Substitutions in a nanobody designed against prefoldin subunit beta

The target was prefoldin subunit beta from Candidatus Parvarchaeota.

Target sequence: MNKEEEYETLRQQLQLNTAQKQNLQLQYNELKKTLEEVEKTPDSEELYELVGQILIKKDKKTILEGLKDKVDIIEFRLKSVDKALSSDTQKLQELQKELDKSE

Starting nanobody sequence, numbered sequentially like the target: DVQLVESGGGLVQAGGSLRLSCAASGFPVSSYGMYWGRQAPGKGREWVSGITGSRGVTAYASSVKGRFTISRDNAKNTLYLQMNNLKPEDTALYYCARRNHSRGYGDNQDYWGQGTQVTVSS

The predicted pose of the binder on its target:
Amino acid sequence: MNKEEEYETLRQQLQLNTAQKQNLQLQYNELKKTLEEVEKTPDSEELYELVGQILIKKDKKTILEGLKDKVDIIEFRLKSVDKALSSDTQKLQELQKELDKSE
Amino acid sequence: DVQLVESGGGLVQAGGSLRLSCAASGFPVSSYGMYWGRQAPGKGREWVSGITGSRGVTAYASSVKGRFTISRDNAKNTLYLQMNNLKPEDTALYYCARRNHSRGYGDNQDYWGQGTQVTVSS
Repeated sequence: MNKEEEYETLRQQLQLNTAQKQNLQLQYNELKKTLEEVEKTPDSEELYELVGQILIKKDKKTILEGLKDKVDIIEFRLKSVDKALSSDTQKLQELQKELDKSE
Repeated sequence: DVQLVESGGGLVQAGGSLRLSCAASGFPVSSYGMYWGRQAPGKGREWVSGITGSRGVTAYASSVKGRFTISRDNAKNTLYLQMNNLKPEDTALYYCARRNHSRGYGDNQDYWGQGTQVTVSS
């Protein structure tokens, strides 16, 4: 693979990872807001979770545990994507400098 | 007070195995998401593996998946990282960390241990 093809491959990977980060950030923000609203709900309140087309009664503790796990997972994925974005951006800049020098 | 103390690092030949331990105090390991990170000389920190607080769901970076296993022992309040088939590129200072359940992703004030050195010779 020549350097021009390598540059284009990295640019495409950077675009895909950026889109993935944006999607994960939206999911994260939605989960955090849901977690906050459930935490505000009185312990005596009956809560239901939609599972497919079925509402299943669940207690607040169970719902909070599930939400906190989902938040942890999204944060782990965000850490991985952030590393990939930083690495790809740095390599793209170095390849651009090499390509500019040969012109 | 939250304290994390890593141990189990050392010098090992490529293909070998090590098991890292992270003794936690000041909180139950079952209540918080926890993870291992590593930092090679001259590089930034890299997330390696995590385990969620409530249900213990595990996740791995692609570079270690299939070779490393994160686990915890709630009775001993200890987090582990089993590292198999070690490669020279796994050489790093390994840290365990506890999630700080902040409101925003970028508002992260995780707690970190001091780290344990892992050196893999070729």

All structures and outcomes described here were computed, and none was measured.

Step 1 introduced p.Arg103Phe into CDR3, and the variant was predicted to be as good a binder as the starting design. Both the arginine and the phenylalanine only grazed target Tyr28 and Lys32, which suggested that this side chain contributed little. Elsewhere, binder Thr52 lost its hydrogen bond to target Asp69. The starting design remained the current lead.

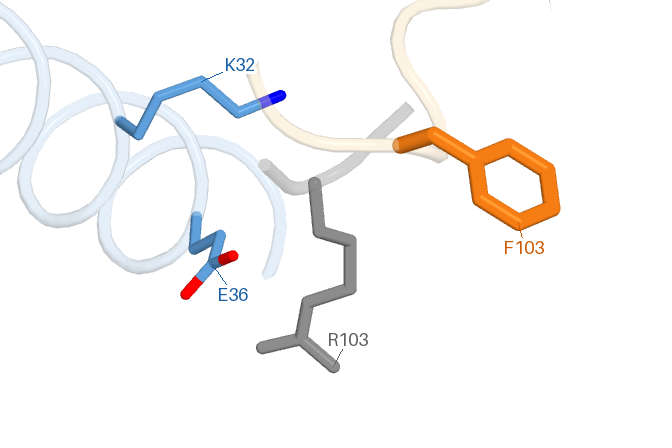
The p.Arg103Phe substitution, with the old side chain in gray, the new one in orange, and target Lys32 and Glu36 in blue. Throughout, dashed lines are the polar contacts of just the one model drawn; a bond that most other predictions lack is treated as absent in the text.

Step 2 combined p.Gly33Glu in CDR1 with p.Arg103Tyr in CDR3, and binding was expected to be far weaker than the current lead's. Binder Gly33 had lightly touched target Asp72, whereas the variant could not be placed reliably on the target. A glutamate there might have crowded and repelled the aspartate, although neither substitution was tested alone.

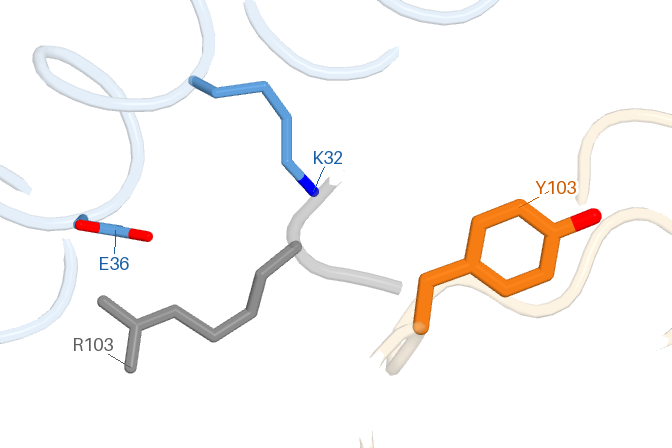
The p.Arg103Tyr substitution, overlaid on the earlier pose, with target Lys32 and Glu36.

In step 3 the binder took on p.Thr52Pro and p.Arg55Tyr in CDR2 and p.Arg99Leu in CDR3, and its predicted engagement was severely impaired. In the current lead, Thr52 and the backbone of Arg55 hydrogen-bonded to target Asp69, while Arg99 formed a salt bridge with target Glu75. No dependable complex emerged for the variant. Proline lacks a hydroxyl and restricts the backbone, making it a plausible but unproven cause.

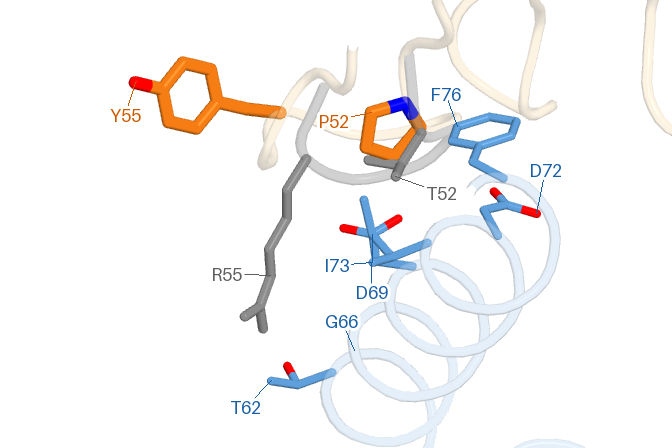
The p.Thr52Pro and p.Arg55Tyr substitutions, overlaid on the earlier pose, with target Asp69, Asp72, Ile73 and Phe76.

In step 4, the CDR3 pair p.Arg99Ser and p.Gly104Met was very harmful to modelled binding and left the binder's orientation uncertain. Serine could not reproduce the salt bridge to target Glu75, and methionine added bulk where a flexible glycine had skimmed target Tyr28. Either change could have been responsible.

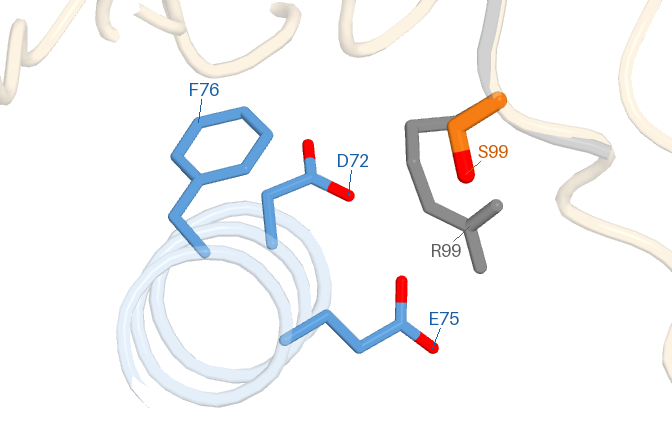
The p.Arg99Ser substitution, overlaid on the earlier pose, with target Asp72, Glu75 and Phe76.

When step 5 introduced p.Arg55Gly in CDR2 and p.Arg99Leu in CDR3, predicted binding improved. Binder position 99 exchanged its salt bridge for packing against target Asp72, Glu75 and Phe76, while Gly55 gave up the arginine's contacts with target Asp69. Binder Ser54 gained a hydrogen bond to that aspartate as Thr52 lost one, and binder Tyr105 gained packing against target Asp82. Nonpolar contact between leucine and the phenylalanine ring was a plausible source of the gain, though it was not isolated. This variant became the current lead.

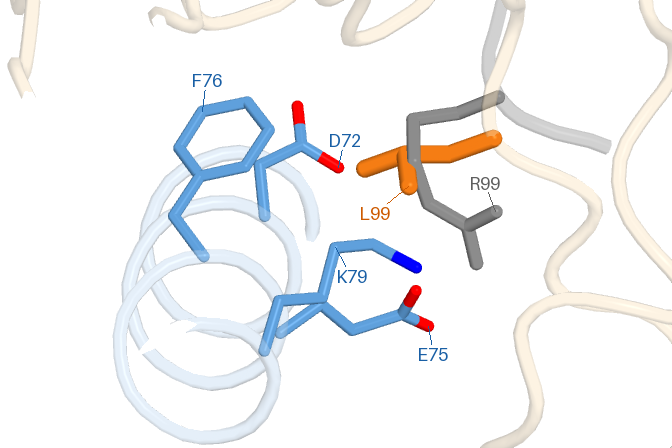
The p.Arg99Leu substitution with target Asp72, Glu75, Phe76 and Lys79.

With p.Gly50Val in CDR2 and p.Tyr105Trp in CDR3, the step 6 binder was predicted to bind far less avidly. Its Tyr105 had rested against target Tyr28, Leu78 and Asp82 and hydrogen-bonded to the aspartate, while Gly50 had brushed target Phe76. The variant had no well-defined binding mode. Tryptophan is larger than tyrosine and lacks its hydroxyl, and valine needs more room than glycine, so either might have spoiled the fit.

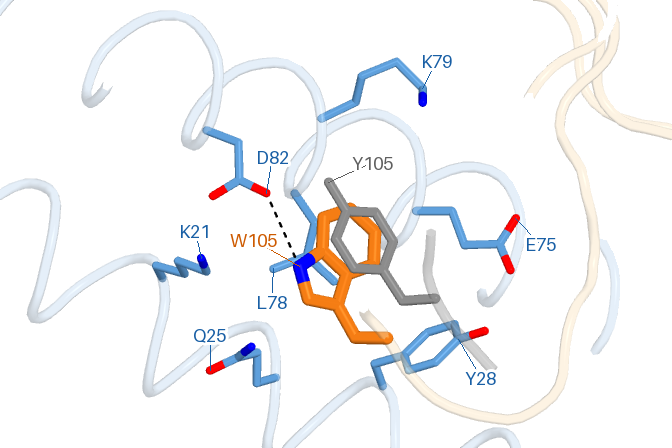
The p.Tyr105Trp substitution with target Tyr28, Glu75, Leu78, Lys79 and Asp82.

The step 7 variant, carrying p.Met34Leu in CDR1 and p.Thr52Ser in CDR2, was computed to be a worse binder than the current lead. Binder Thr52 had packed against target Asp69, Asp72 and Ile73, but serine kept only Asp69. Binder Tyr105 also lost its packing against target Asp82. Position 34 remained marginal to the interface, which pointed to the missing threonine methyl group as the likelier cause.

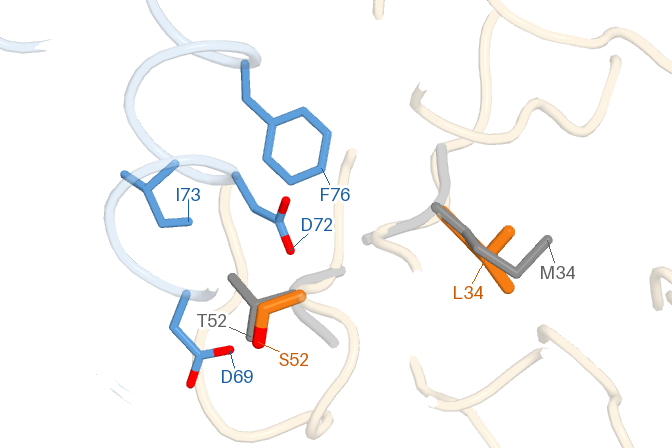
The p.Thr52Ser and p.Met34Leu substitutions with target Asp69, Asp72, Ile73 and Phe76.

For p.Gly33Leu in CDR1, tested in step 8, binding was expected to be far weaker. In the current lead, the backbone of Gly33 hydrogen-bonded to target Asp72. With leucine, no trustworthy arrangement of the two chains was found, perhaps because such a close approach to the target helix left no space for a large side chain.

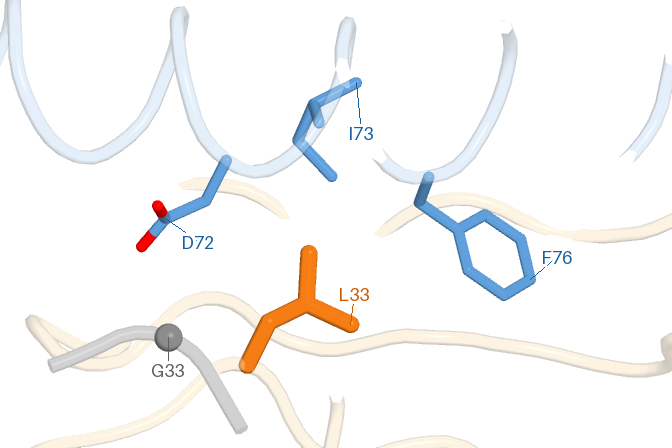
The p.Gly33Leu substitution with target Asp72, Ile73 and Phe76.

In step 9 the binder took on p.Val57Ile in CDR2, and its modelled engagement was enhanced. Both residues packed against target Ile73, and binder Ser54 regained a contact with target Glu65 that had been lost in step 5. The extra carbon of isoleucine may have filled the space beside the helix more fully while preserving the branched, nonpolar character of valine. The variant became the current lead.

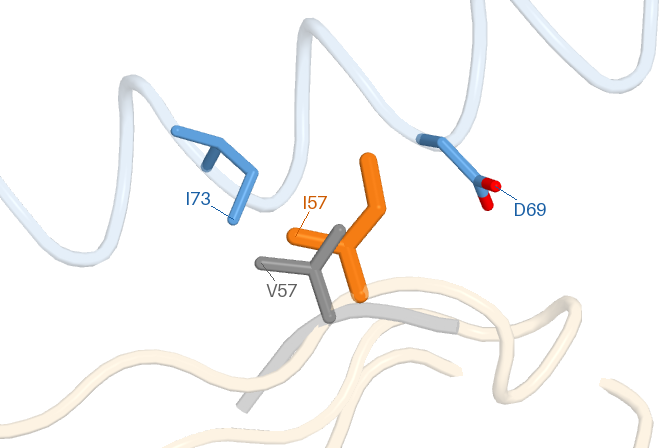
The p.Val57Ile substitution with target Asp69 and Ile73.

In step 10, p.Leu99Asp together with p.Asp110Ser, both in CDR3, was highly detrimental to predicted binding. Binder Leu99 had lain against target Asp72, Glu75 and Phe76, and binder Asp110 had formed a salt bridge with target Lys79 despite the nearby like charge of Glu75. The variant could not be positioned with confidence. Placing a carboxylate between two acidic residues, losing the salt bridge, or both could have explained the decline.

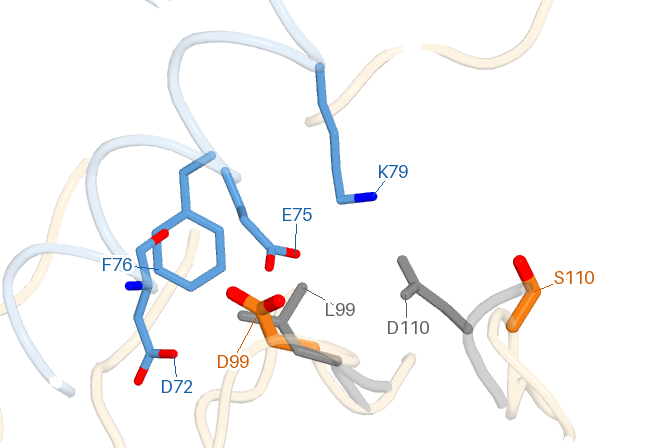
The p.Leu99Asp and p.Asp110Ser substitutions, overlaid on the earlier pose, with target Asp72, Glu75, Phe76 and Lys79.

When step 11 introduced p.Tyr35Glu in CDR1 and p.Gly50Phe in CDR2, computed binding weakened greatly, and no reliable complex was obtained. Binder Tyr35 had packed against target Phe76 and Lys79, with binder Gly50 just reaching the same phenylalanine. The pair removed an aromatic surface at one position and may have overfilled the other, but these effects were not separated.

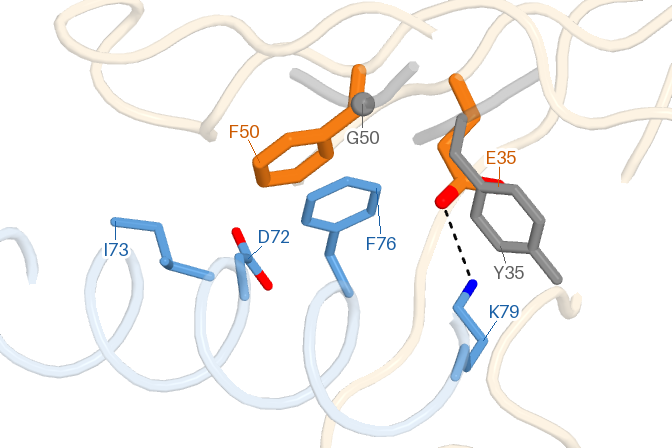
The p.Tyr35Glu and p.Gly50Phe substitutions with target Asp72, Ile73, Phe76 and Lys79.

With p.Met34Thr in CDR1, p.Gly55Arg in CDR2 and p.Ser102Glu in CDR3, the step 12 binder was predicted to bind more avidly. The restored Arg55 again packed against target Asp69 and hydrogen-bonded to it through the backbone. Binder Thr34, like the methionine, scarcely reached target Phe76, and position 102 had no persistent contact before or after. Binder Ile57 gained packing against target Asp69, and binder Asp107 gained a salt bridge with target Lys79. Arginine plausibly suited the acidic surface, but the benefit could not be assigned to one substitution. All three were carried forward in the current lead.

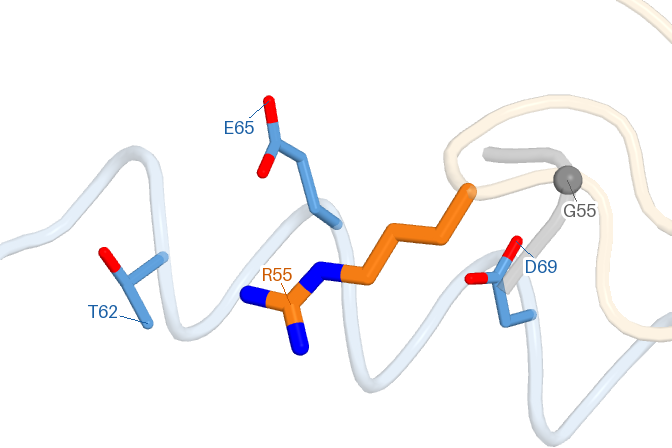
The p.Gly55Arg substitution with target Thr62, Glu65 and Asp69.

The step 13 variant, with p.Ser54Gly in CDR2 and p.Gly104Asp in CDR3, was predicted to bind about as well as the current lead. Binder Gly54 lost the serine's packing against target Glu65 but kept the backbone hydrogen bond to target Asp69, suggesting that the side chain was dispensable. Binder Asp104 made only glancing contact with target Asn29 and Lys32, as glycine had with Tyr28. Neither substitution was kept.

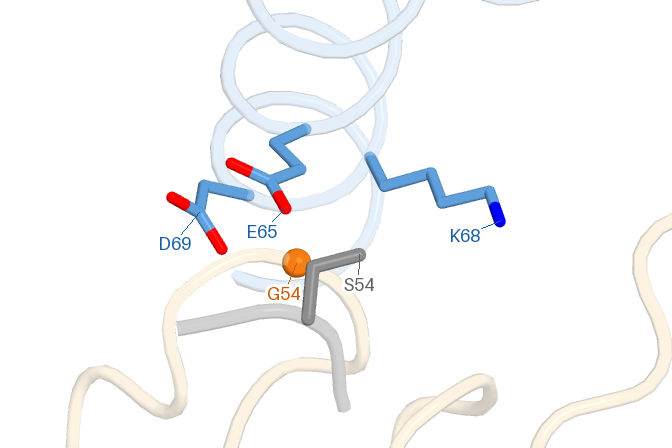
The p.Ser54Gly substitution with target Glu65, Lys68 and Asp69.

For p.Thr52Leu in CDR2, the subject of step 14, binding was expected to be far weaker. In the current lead, Thr52 once more hydrogen-bonded to target Asp69 while nestling against Asp69, Asp72 and Ile73. Leucine gave no convincing bound structure. Because an earlier lead had managed without that hydrogen bond, size or shape seemed a better explanation than the missing hydroxyl alone.

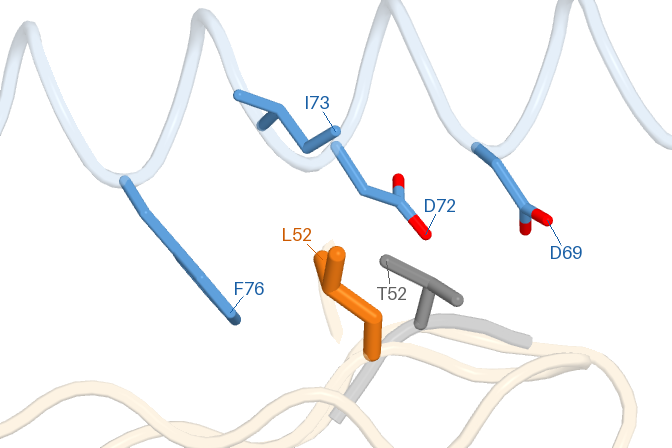
The p.Thr52Leu substitution with target Asp69, Asp72, Ile73 and Phe76.

In step 15 the binder took on p.Thr52Tyr, and its predicted engagement was severely impaired, again without a dependable placement. Tyrosine has a hydroxyl but carries it at the far end of a large ring, which probably could not fit where threonine had met target Asp69, Asp72 and Ile73.

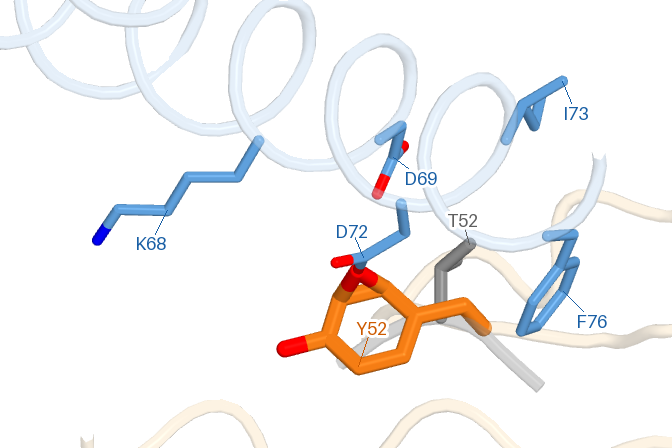
The p.Thr52Tyr substitution with target Lys68, Asp69, Asp72, Ile73 and Phe76.

In step 16, p.Thr34Leu in CDR1 was inconsequential for modelled binding and was not retained. Both residues hardly touched target Phe76, and a new hydrogen bond from binder Tyr105 to the backbone of target Leu78 brought no evident benefit. Tolerance of leucine here supported the inference that p.Thr52Ser had caused the decline in step 7.

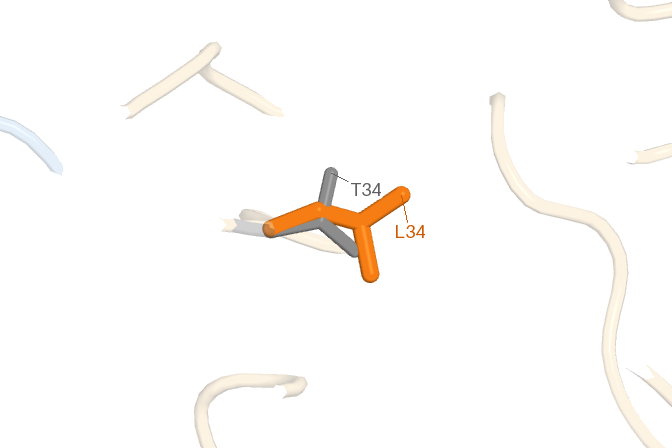
The p.Thr34Leu substitution, with no target residue near enough to be drawn.

When step 17 introduced p.Ser54Thr into CDR2, predicted binding stayed about the same. Threonine kept the serine's contacts and added hydrogen bonds to target Asp69 and the backbone of target Glu65, while binder Tyr105 bonded to the backbone of target Leu78. The added contacts did not explain the unchanged outcome, and the current lead stood.

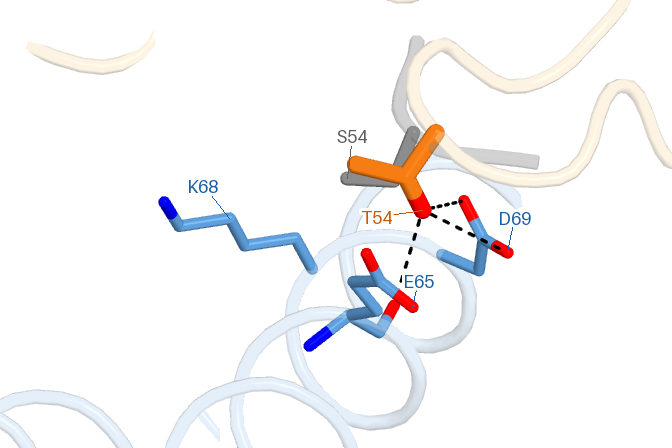
The p.Ser54Thr substitution with target Glu65, Lys68 and Asp69.

With p.Arg55Gly in CDR2 and p.His101Arg in CDR3, the step 18 binder was expected to bind much as before. Its position 101 kept a backbone hydrogen bond to target Lys32 and traded a hydrogen bond to target Asp72 for a salt bridge, but now lay against the like-charged target Lys68. Binder positions 52, 55 and 57 lost contacts with target Asp69, whereas binder Tyr35, Ser54 and Ile57 gained contacts with target Lys79, Asp69 and Ile73, respectively. Gains and losses may have cancelled, and the pair was not kept.

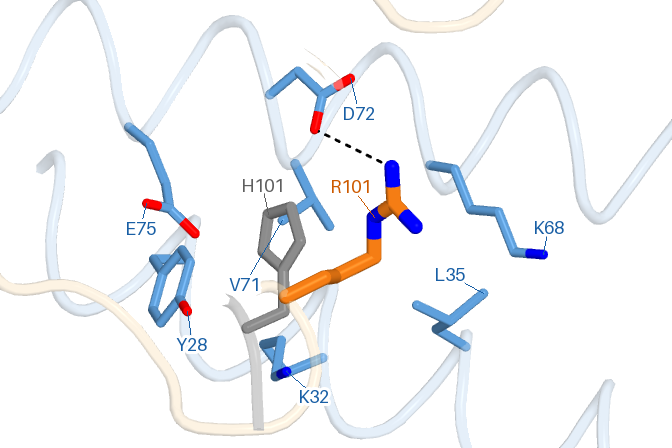
The p.His101Arg substitution with target Tyr28, Lys32, Lys68, Asp72 and Glu75.

The step 19 variant, carrying p.Gly33His in CDR1 and p.Leu99His in CDR3, was predicted to be a far worse binder than the current lead, and its bound geometry was unresolved. One histidine may have obstructed the backbone approach of position 33 to target Asp72. The other put a polar ring where leucine had packed against target Asp72, Glu75 and Phe76. Their separate contributions remained unknown.

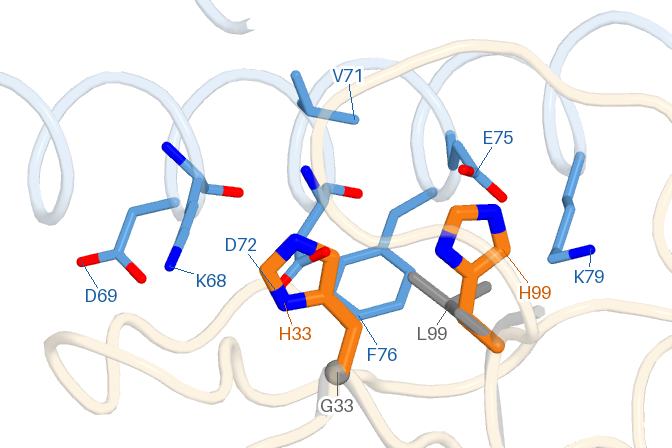
The p.Leu99His and p.Gly33His substitutions, overlaid on the earlier pose, with target Asp72, Glu75 and Phe76.

The best design overall came from step 12 and was predicted to bind far better than the starting nanobody, with a confidently modelled interface. It carried p.Met34Thr, p.Val57Ile, p.Arg99Leu and p.Ser102Glu, position 55 having returned to arginine.

Final sequence: DVQLVESGGGLVQAGGSLRLSCAASGFPVSSYGTYWGRQAPGKGREWVSGITGSRGITAYASSVKGRFTISRDNAKNTLYLQMNNLKPEDTALYYCARLNHERGYGDNQDYWGQGTQVTVSS

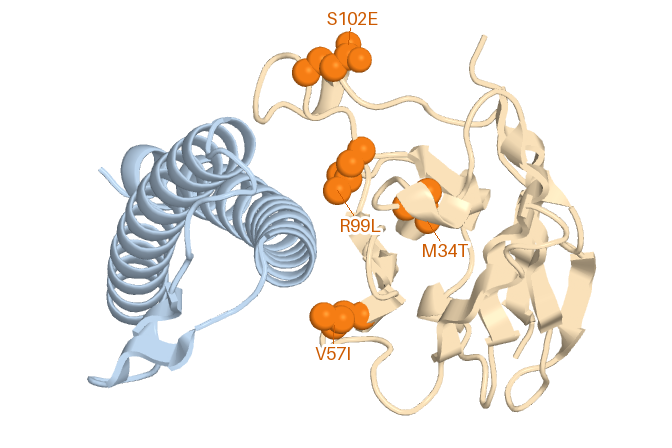
The final complex, with the target in pale blue, the binder in pale orange and side chains that differ from the start as orange spheres.

Taken together, the predictions favored a binder that fitted closely along the helical target surface from Asp69 to Asp82. Target Phe76 was met by the binder's aromatic Tyr35 and framework Trp47 and by nonpolar Leu99, and isoleucine was preferred to valine at binder position 57. Threonine was the best residue tried at position 52, probably because it was compact enough to fit yet large enough to reach target Ile73. Around this packing, binder backbone groups at positions 33, 53, 54 and 55 hydrogen-bonded to target Asp69 or Asp72, and binder His101 linked target Lys32 and Asp72. Binder Tyr105 spanned target Tyr28, Leu78 and Asp82, while the acidic binder residues Asp107 and Asp110 paired with target Lys79.

The predictions tolerated some variation at binder positions 34, 54, 103 and 104, and extra hydrogen bonds did not by themselves ensure a gain. They most clearly disfavored bulky residues at positions 33 and 52. On the weaker evidence of combined substitutions, they also favored keeping Gly50, Tyr35, Tyr105 and Asp110, and avoiding serine, aspartate or histidine at position 99.